# Fitting a nanobody to a DUF7674 family protein

The starting design was a 114-residue nanobody, modelled against a DUF7674 family protein from Rhodobacterales, possibly just one domain of it. Every structure and binding outcome here was computed, and none was measured.

Target sequence: MAFGDLEDVEEVQEVQDIVEMYEDFREQYPELTKIADAVHVAVWDRVDEAIYCWFESLAEALNRQIGLADRNIDFTSVFSFFDGKYRKGSKDVKDCIDVSFVENLFWRVRQEDAAPVWDLLPEHLQELYLGFHGRPPPNGLA

Starting nanobody: QVQLVESGGGLVQAEGSLRLSCLVSGDIVSRSSLGWYRQAPGKQREFVARINFLGRTDYADSVRGRFTISKDNSKKTLYLQMGSLQPEDTAVYYCRLVFRGNYWGQGTQVTVSS

This is the structural model for those sequences.
């Protein structure tokens, strides 16, 4: 394939099943969505651009919240949402949850902050994380 | 759809240096999470370095202080500057990019002789 297909990257259509997951999440978790959107638009022009990558923005937003003393995030609910979408989802949805969301959880999160949140992650999602990272968090700390 | 082409591998003596490059098809380097991974014969692929979509870098403990990941958005290229190379750094090095999918290059061999 020749290098001259650069314009095709900008014309890639969003996968509808992933768009549905994105829209369901935004409806169910509006406050967390605001935080994730702020991360996403630091790089992308619009919140609805590169929706596959939006789940990486969500993971980054969650990572920033994990150590906060006054956090109001129901991690059990959020993780259950993705567990349900994973179990019922298409190959594209499964890949998005695995690569964009789960893989990016816990980067630069201290063990004492990550451990109780890790315990809330359903077994299927823990298995995805371990399959890529080879170990439980922490990852990426100096 | 997205293609990654690694270059810059080769044979180098211990304590030497080498710079790997990864050319990315498409103008997406500035907006994507990118990384370097490596695999030695008979071993599992292991993380080496990443630069996430926000520009933050992370390194495996085994390379921290010796390797530097960087990118040049205008050249659509990811780099890995490897210094103080040791025989245990011998591996095939893979470029990886996440953009509406997970993309891997075909790898470039690095061999460090003692």
């Amino acid at each position: 394939m020749a290098f001259g297909d650069l314009e095709d990257v900008e014309e890639v259509q969003e996968v509808q099943d992933i768009v549905e997951m994105y829209e369901d999440f935004r409806e169910q978790y509006p406050e967390l969505t605001k935080i994730a959107d702020a991360v996403h638009v630091a790089v992308w022009d619009r919140v609805d651009e590169a929706i596959y990558c939006w789940f990486e923005s969500l993971a980054e937003a969650l990572n920033r919240q994990i150590g906060l003393a006054d956090r109001n995030i129901d991690f059990t609910s959020v993780f259950s949402f993705f567990d349900g979408k994973y179990r019922k989802g298409s190959k594209d949805v499964k890949d998005c949850i695995d690569v964009s969301f789960v893989e990016n959880l816990f980067w630069r999160v201290r063990q004492e902050d990550a451990a109780p949140v890790w315990d809330l992650l359903p077994e299927h999602l823990q298995e995805l994380y371990l399959g890529f990272h080879g170990r439980p968090p922490p990852n990426g700390l100096a | 759809q997205v293609q990654l082409v690694e270059s810059g591998g080769g044979l180098v003596q211990a304590e030497g240096s080498l710079r790997l490059s990864c050319l990315v098809s498409g103008d997406i380097v500035s907006r994507s999470s990118l990384g370097w991974y490596r695999q030695a014969p008979g071993k599992q692929r292991e993380f080496v370095a990443r630069i996430n979509f926000l520009g933050r870098t992370d390194y495996a403990d085994s390379v921290r202080g010796r390797f530097t990941i960087s990118k040049d958005n205008s050249k659509k290229t990811l780099y890995l500057q490897m210094g103080s190379l040791q025989p245990e750094d011998t591996a095939v090095y893979y470029c990886r990019l996440v953009f509406r999918g997970n993309y891997w290059g075909q790898g470039t061999q690095v061999t460090v002789s003692s």

Residues are numbered sequentially along each chain, without an antibody numbering scheme.

All three binding loops touched the target. In CDR1, Ile28 rested on target Val9, while Arg31 lay against target Val43 and Trp44 and formed salt bridges with Asp45 and Glu49. CDR2 stretched from the target's Val39 and Val43 to its Trp107 and Arg108. In CDR3, Arg96 paired with target Glu103, Phe99 packed against target Val9 and Trp44, and Arg100 reached target Val12 and Glu14. The framework contributed too, with Tyr37 on target Phe132 and Phe47 on target Trp107.

Each candidate was made from the baseline, meaning the best design so far, and compared with it. All mutations were in the nanobody.

## 1. p.Ile28Trp + p.Phe99Met

This pair was expected to weaken binding sharply, and was dropped. Ile28 and Phe99 had both leaned on target Val9, with Phe99 also meeting Trp44. The mutant could not be placed reliably on the target. A bulky tryptophan may have crowded this hydrophobic patch, or a flexible methionine may have covered it less well than a ring.

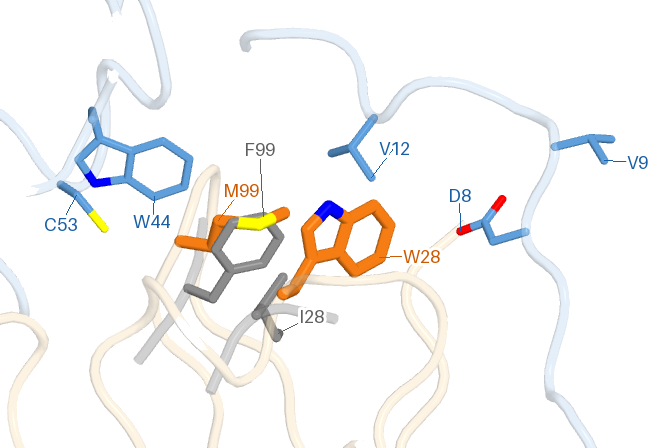
p.Ile28Trp and p.Phe99Met near target Val9, Val12 and Trp44, with old side chains gray, new ones orange and target residues blue. The close-ups each come from a single predicted structure, whose polar contacts are dashed; a bond that most other predictions lack is treated as absent in the text.

## 2. p.Thr57Asp + p.Asn102Tyr

Upon these mutations, the complex was predicted to form more readily, and the candidate became the baseline. In CDR2, Asp57 kept threonine's backbone hydrogen bond to target Arg108. In CDR3, Asn102 had only touched target Val99, whereas Tyr102 also packed against Asp95 and hydrogen-bonded to it. A ring with a polar tip plausibly suited that mixed surface, though neither mutation was tried alone.

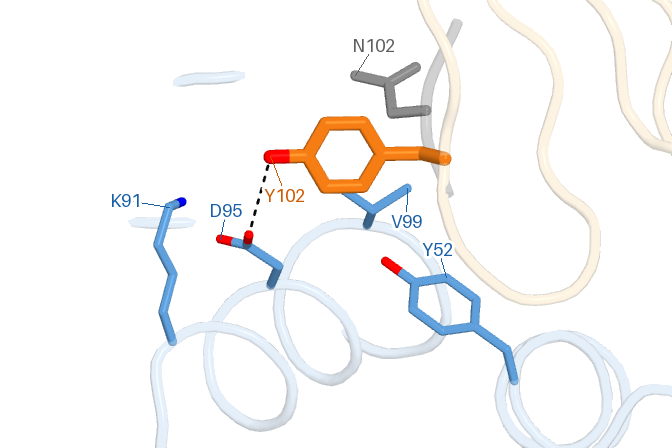
p.Asn102Tyr beside target Tyr52, Lys91, Asp95 and Val99.

## 3. p.Gly26Asp + p.Ser32Asp

With these CDR1 mutations, the nanobody appeared far less tightly bound in the model, so the baseline stayed. Gly26 had only grazed target Val9, and Ser32 target Trp44. No dependable pose emerged, perhaps because charged groups are costly to bury beside hydrophobic residues.

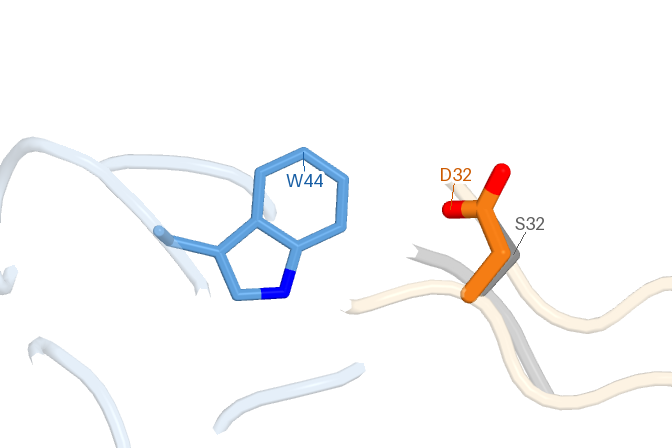
p.Ser32Asp near target Trp44, with the variant laid onto the earlier design's pose.

## 4. p.Gly26Asp + p.Tyr102Ser

This combination was expected to reduce binding greatly, and was set aside. It again put a charge near target Val9, while removing the ring that had lain against target Asp95 and Val99. Serine retains a hydroxyl but has little of tyrosine's reach. The pose was too uncertain to show which change mattered.

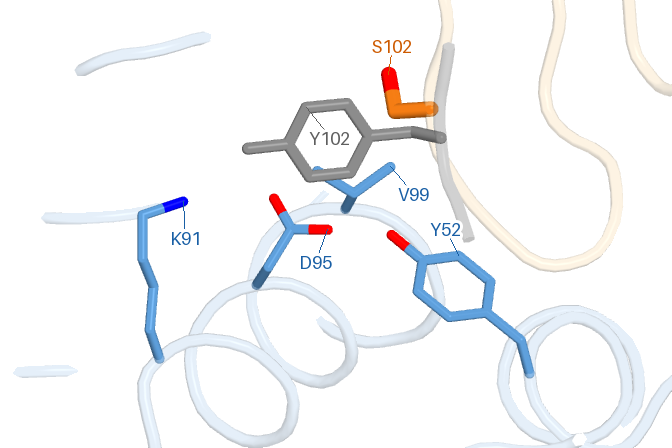
p.Tyr102Ser with target Tyr52, Lys91, Asp95 and Val99.

## 5. p.Gly101Glu + p.Tyr102Asn

After these CDR3 mutations, the modelled complex formed much less readily and the baseline held. Gly101 had brushed target Tyr52, and the return to Asn102 removed the tyrosine that bonded to target Asp95. No reliable pose resulted. The starting design had docked with Asn102, which cast suspicion on glutamate, a much larger, charged replacement for glycine.

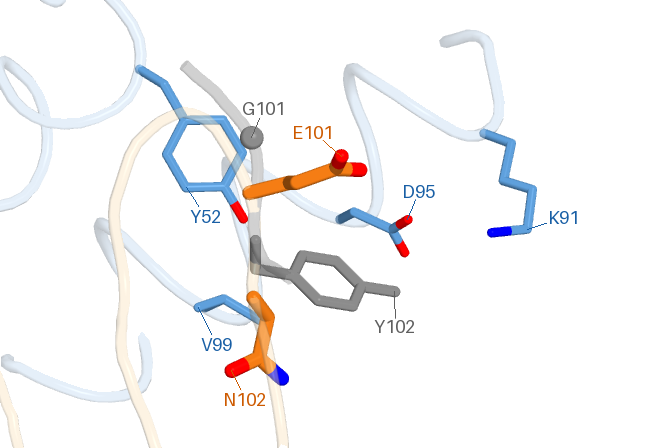
p.Gly101Glu and p.Tyr102Asn near target Tyr52, Asp95 and Val99.

## 6. p.Arg31Met + p.Gly101Met

Carrying these methionines, the nanobody was predicted to bind far less tightly, and neither was kept. Arg31 had combined packing on target Val43 and Trp44 with a salt bridge to Asp45. Methionine can mimic arginine's hydrocarbon stem but not its charge. Position 101 may also have needed glycine's flexibility, although without a trustworthy pose both explanations remained tentative.

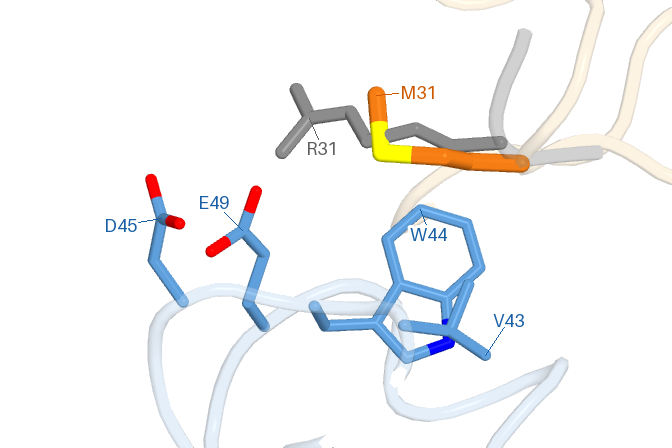
p.Arg31Met beside target Val43, Trp44, Asp45 and Glu49.

## 7. p.Arg56Asp + p.Asp58Glu

This CDR2 pair was expected to improve binding, and it became the baseline. Arg56 had formed a salt bridge with target Glu60, but sat close to the target's like-charged Arg64 and Arg108. Asp56 paired with Arg108 instead, while the longer Glu58 preserved aspartate's contacts with target Trp107 and Arg108.

A better charge match may have outweighed the hydrogen bonds lost elsewhere, including that between Ser33 and target Glu56.

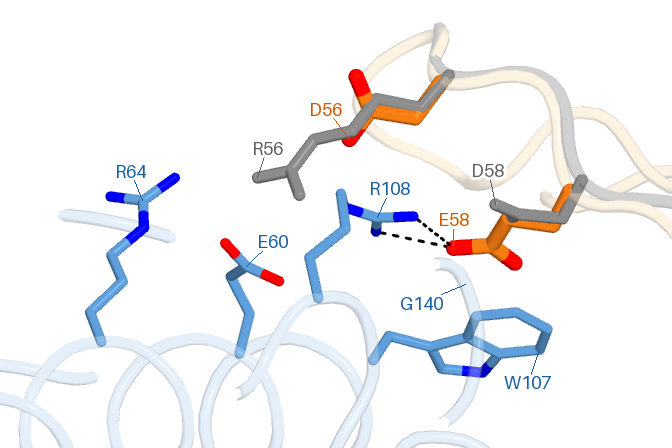
p.Arg56Asp and p.Asp58Glu among target Glu60, Arg64, Trp107 and Arg108.

## 8. p.Ser33Gly + p.Glu58Asn

Upon these mutations, the complex was computed to form far less readily, and both were discarded. Ser33 in CDR1 had been only lightly touching target Glu56, and glycine made no lasting contact. Asn58 still packed on target Trp107 and reached Gly140, but a neutral amide could not maintain the salt bridge to Arg108, a likely part of the cost.

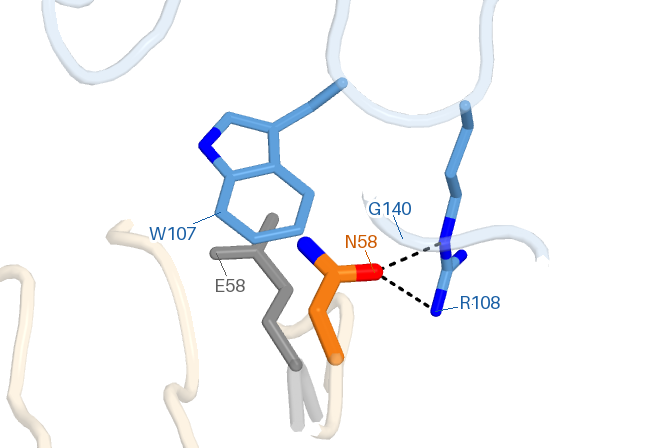
p.Glu58Asn near target Trp107, Arg108 and Gly140.

## 9. p.Glu58Asp + p.Phe99Leu

With this pair, the nanobody appeared less tightly bound in the prediction, leaving the baseline in place. Asp58 missed the salt bridge to target Arg108, although aspartate had made it in earlier designs. Leu99 kept target Trp44 but lost Val9, Val12 and Ala50, suggesting that it was too small to span the patch.

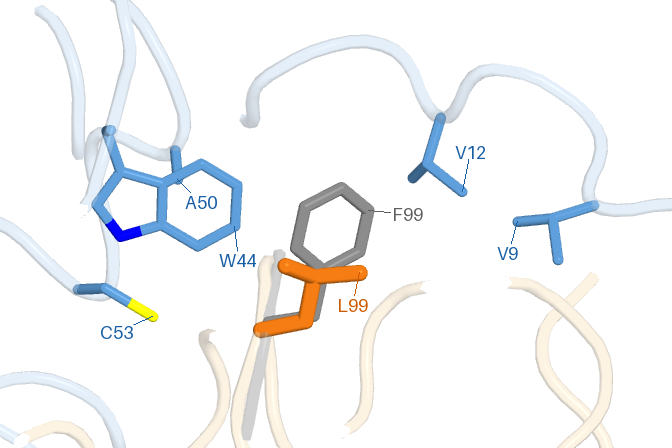
p.Phe99Leu with target Val9, Val12, Trp44 and Ala50.

## 10. p.Arg96Glu

This mutation was expected to weaken binding severely, and was rejected. Arg96 in CDR3 had formed a salt bridge with target Glu103. Reversing its charge presumably turned attraction into repulsion, and the nanobody no longer settled into a credible pose.

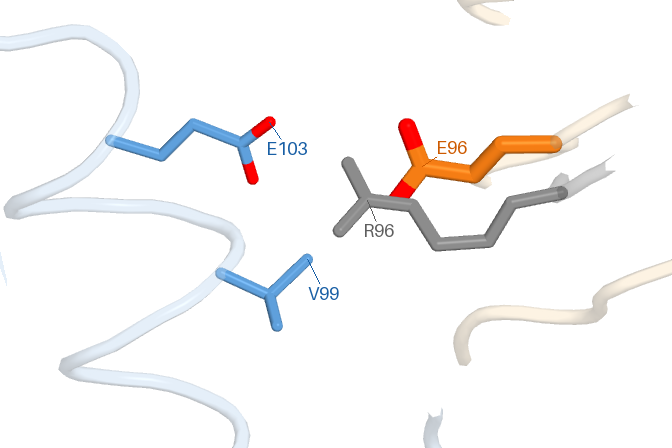
p.Arg96Glu beside target Val99 and Glu103.

## 11. p.Phe53Gly

Upon this CDR2 mutation, the modelled complex formed more readily, giving a new baseline. Phe53 had packed against target Val39, Val43, Glu56, Ser57 and Glu60, while glycine only skimmed Val43.

Around it, the nanobody's Ser33 regained its hydrogen bond to target Glu56, and its Arg50 paired with that glutamate instead of Glu103 and packed on Trp107. Asp56, however, lost its salt bridge to target Arg108. The ring may have obstructed polar contacts with target Glu56, or glycine may have let the loop relax.

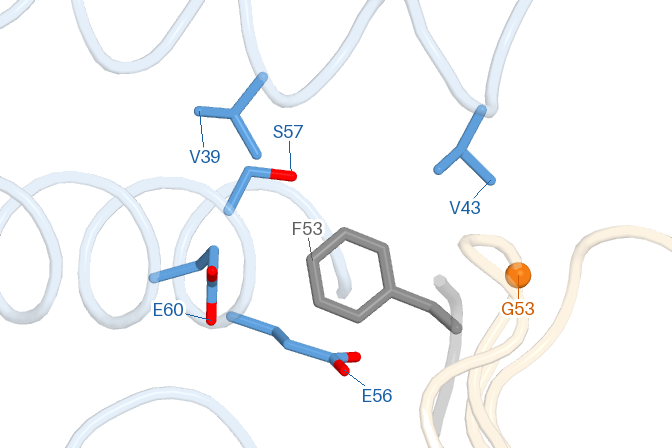
p.Phe53Gly with target Val39, Val43, Glu56, Ser57 and Glu60.

## 12. p.Arg100Ser

With this CDR3 mutation, predicted binding was much weaker, so arginine stayed. Arg100 had packed on target Val12 and Glu14, hydrogen-bonded to the backbone of the former and formed a salt bridge with the latter. Serine merely brushed target Gln13 and Tyr52, apparently lacking the necessary length and charge. Framework contacts with target Phe3 also fell away.

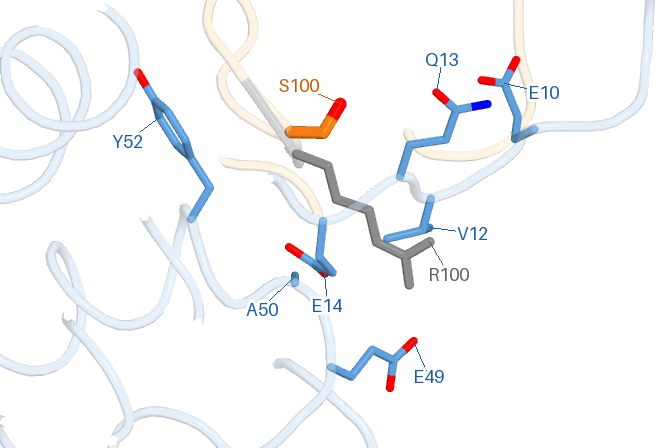
p.Arg100Ser near target Val12, Gln13, Glu14 and Tyr52.

## 13. p.Glu58Met + p.Tyr102Asp

These mutations were expected to impair binding heavily, and were not retained. Met58 stayed on target Trp107 but lost the salt bridge to Arg108. Asp102 touched target Tyr52 and placed a negative charge near Asp95, where tyrosine had made a hydrogen bond. Both changes probably worsened the electrostatic fit.

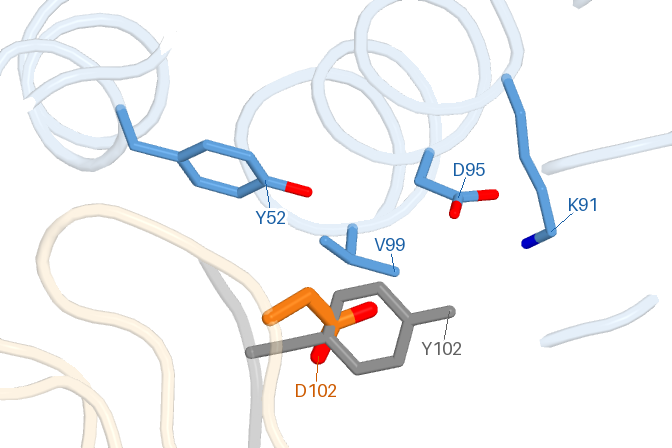
p.Tyr102Asp beside target Tyr52, Asp95 and Val99.

## 14. p.Arg96Val + p.Arg100Tyr

After these substitutions, the complex was predicted to form much less readily, and the baseline stood. The CDR3 arginines had paired with target Glu103 and Glu14, respectively, and neither neutral replacement could form a salt bridge. No convincing pose was found, consistent with the earlier single mutations at these positions.

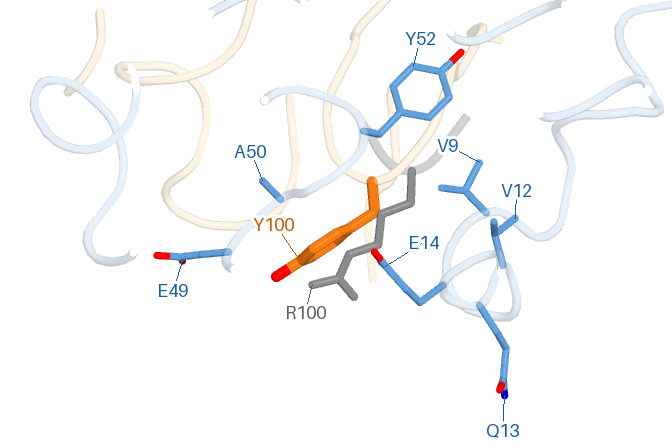
p.Arg100Tyr near target Val12, Gln13, Glu14 and Tyr52.

## 15. p.Ser33His + p.Arg50Val

With this pair, the nanobody appeared to bind less tightly in the model, and the candidate was dropped. His33 kept the hydrogen bond to target Glu56 and added packing there and on Trp107. Val50 still touched target Trp107, but gave up arginine's salt bridge to Glu56 and hydrogen bond to Asn104. The extra packing seemingly could not repay those polar losses.

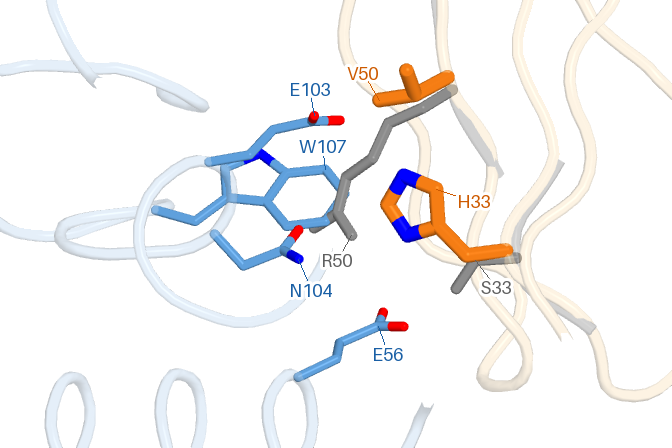
p.Ser33His and p.Arg50Val among target Glu56, Asn104 and Trp107.

## 16. p.Arg31Leu + p.Phe99Tyr

This combination was expected to weaken binding substantially, and was not carried forward. Leu31 had no stable contact, forfeiting arginine's packing and its salt bridges to target Asp45 and Glu49. Tyr99 held target Trp44 and Ala50 but lost Val9, so even an aromatic replacement did not preserve that patch in this pairing.

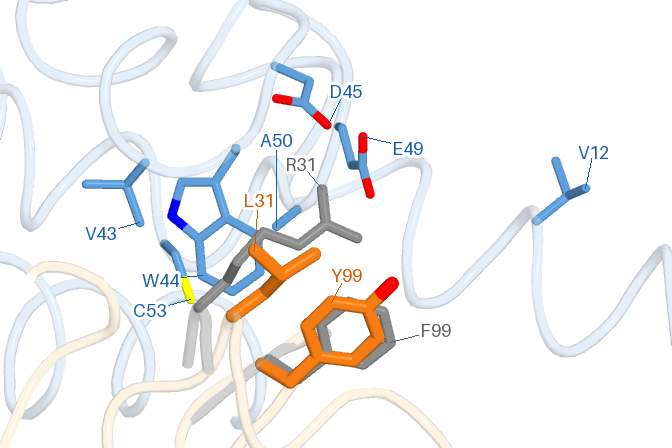
p.Arg31Leu and p.Phe99Tyr near target Val43, Trp44, Asp45, Glu49 and Ala50.

## 17. p.Ile28Val + p.Phe99Lys

Upon these mutations, the computed complex formed far less readily, and the baseline remained. The shorter Val28 lost hold of target Val9, while Lys99 kept only Trp44. The nanobody shifted and shed framework contacts with target Phe3. Trimming one hydrophobic side chain and charging another probably left the patch poorly covered.

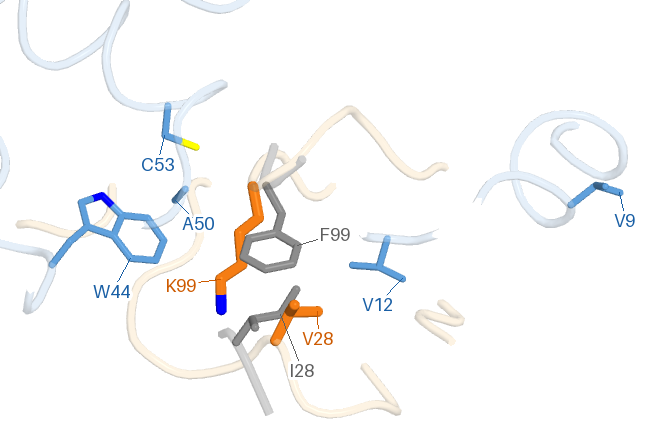
p.Ile28Val and p.Phe99Lys beside target Val9, Trp44 and Ala50.

## 18. p.Asp27Ser + p.Tyr102His

With these mutations, the nanobody was predicted to bind much less tightly, and both were rejected. Ser27 in CDR1 lost aspartate's faint contact with target Val9. His102 still packed on target Asp95 and Val99, but without the hydrogen bond. Framework contacts with target Phe3 also disappeared, though the local changes did not clearly explain so large a drop.

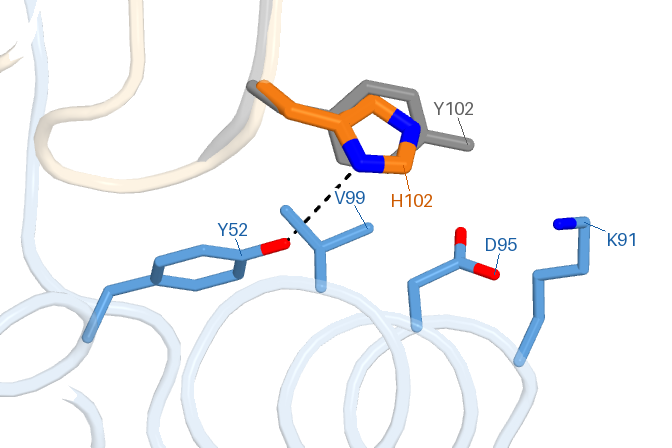
p.Tyr102His with target Tyr52, Asp95 and Val99.

## The best design

Candidate 11 was the best overall, with a confidently modelled interface and far better predicted binding than the start. It carried p.Phe53Gly + p.Arg56Asp + p.Thr57Asp + p.Asp58Glu + p.Asn102Tyr.

Final nanobody: QVQLVESGGGLVQAEGSLRLSCLVSGDIVSRSSLGWYRQAPGKQREFVARINGLGDDEYADSVRGRFTISKDNSKKTLYLQMGSLQPEDTAVYYCRLVFRGYYWGQGTQVTVSS

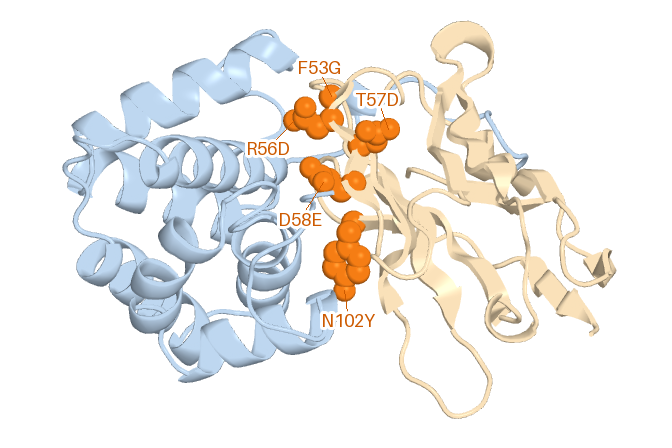
The whole final complex, with the target pale blue, the nanobody pale orange and side chains that differ from the start as orange spheres.

## What this target wants

The predictions favored long, positive side chains facing the target's acids: Arg96 for target Glu103, Arg100 for target Glu14, Arg31 for target Asp45 and Glu49, and Arg50 for target Glu56. The evidence was clearest at 96 and 100, which were mutated alone. Near target Arg108, they favored acidic residues, with Glu58 holding the salt bridge. Asp56 was less clear-cut, since it ended up near the like-charged target Glu60.

For packing, they favored Ile28 and Phe99 over the target's Val9 and Trp44 patch, and Tyr102 to both touch and hydrogen-bond to target Asp95. These preferences came from paired mutations and were less certain. The framework added support around target Phe3, Trp107 and Phe132.

At position 53, glycine was preferred to phenylalanine despite making less contact. The models argued against removing the key arginines, neutralizing position 58, putting acids at 26, 32 or 102, or enlarging Gly101, though most of those changes were seen only in combination.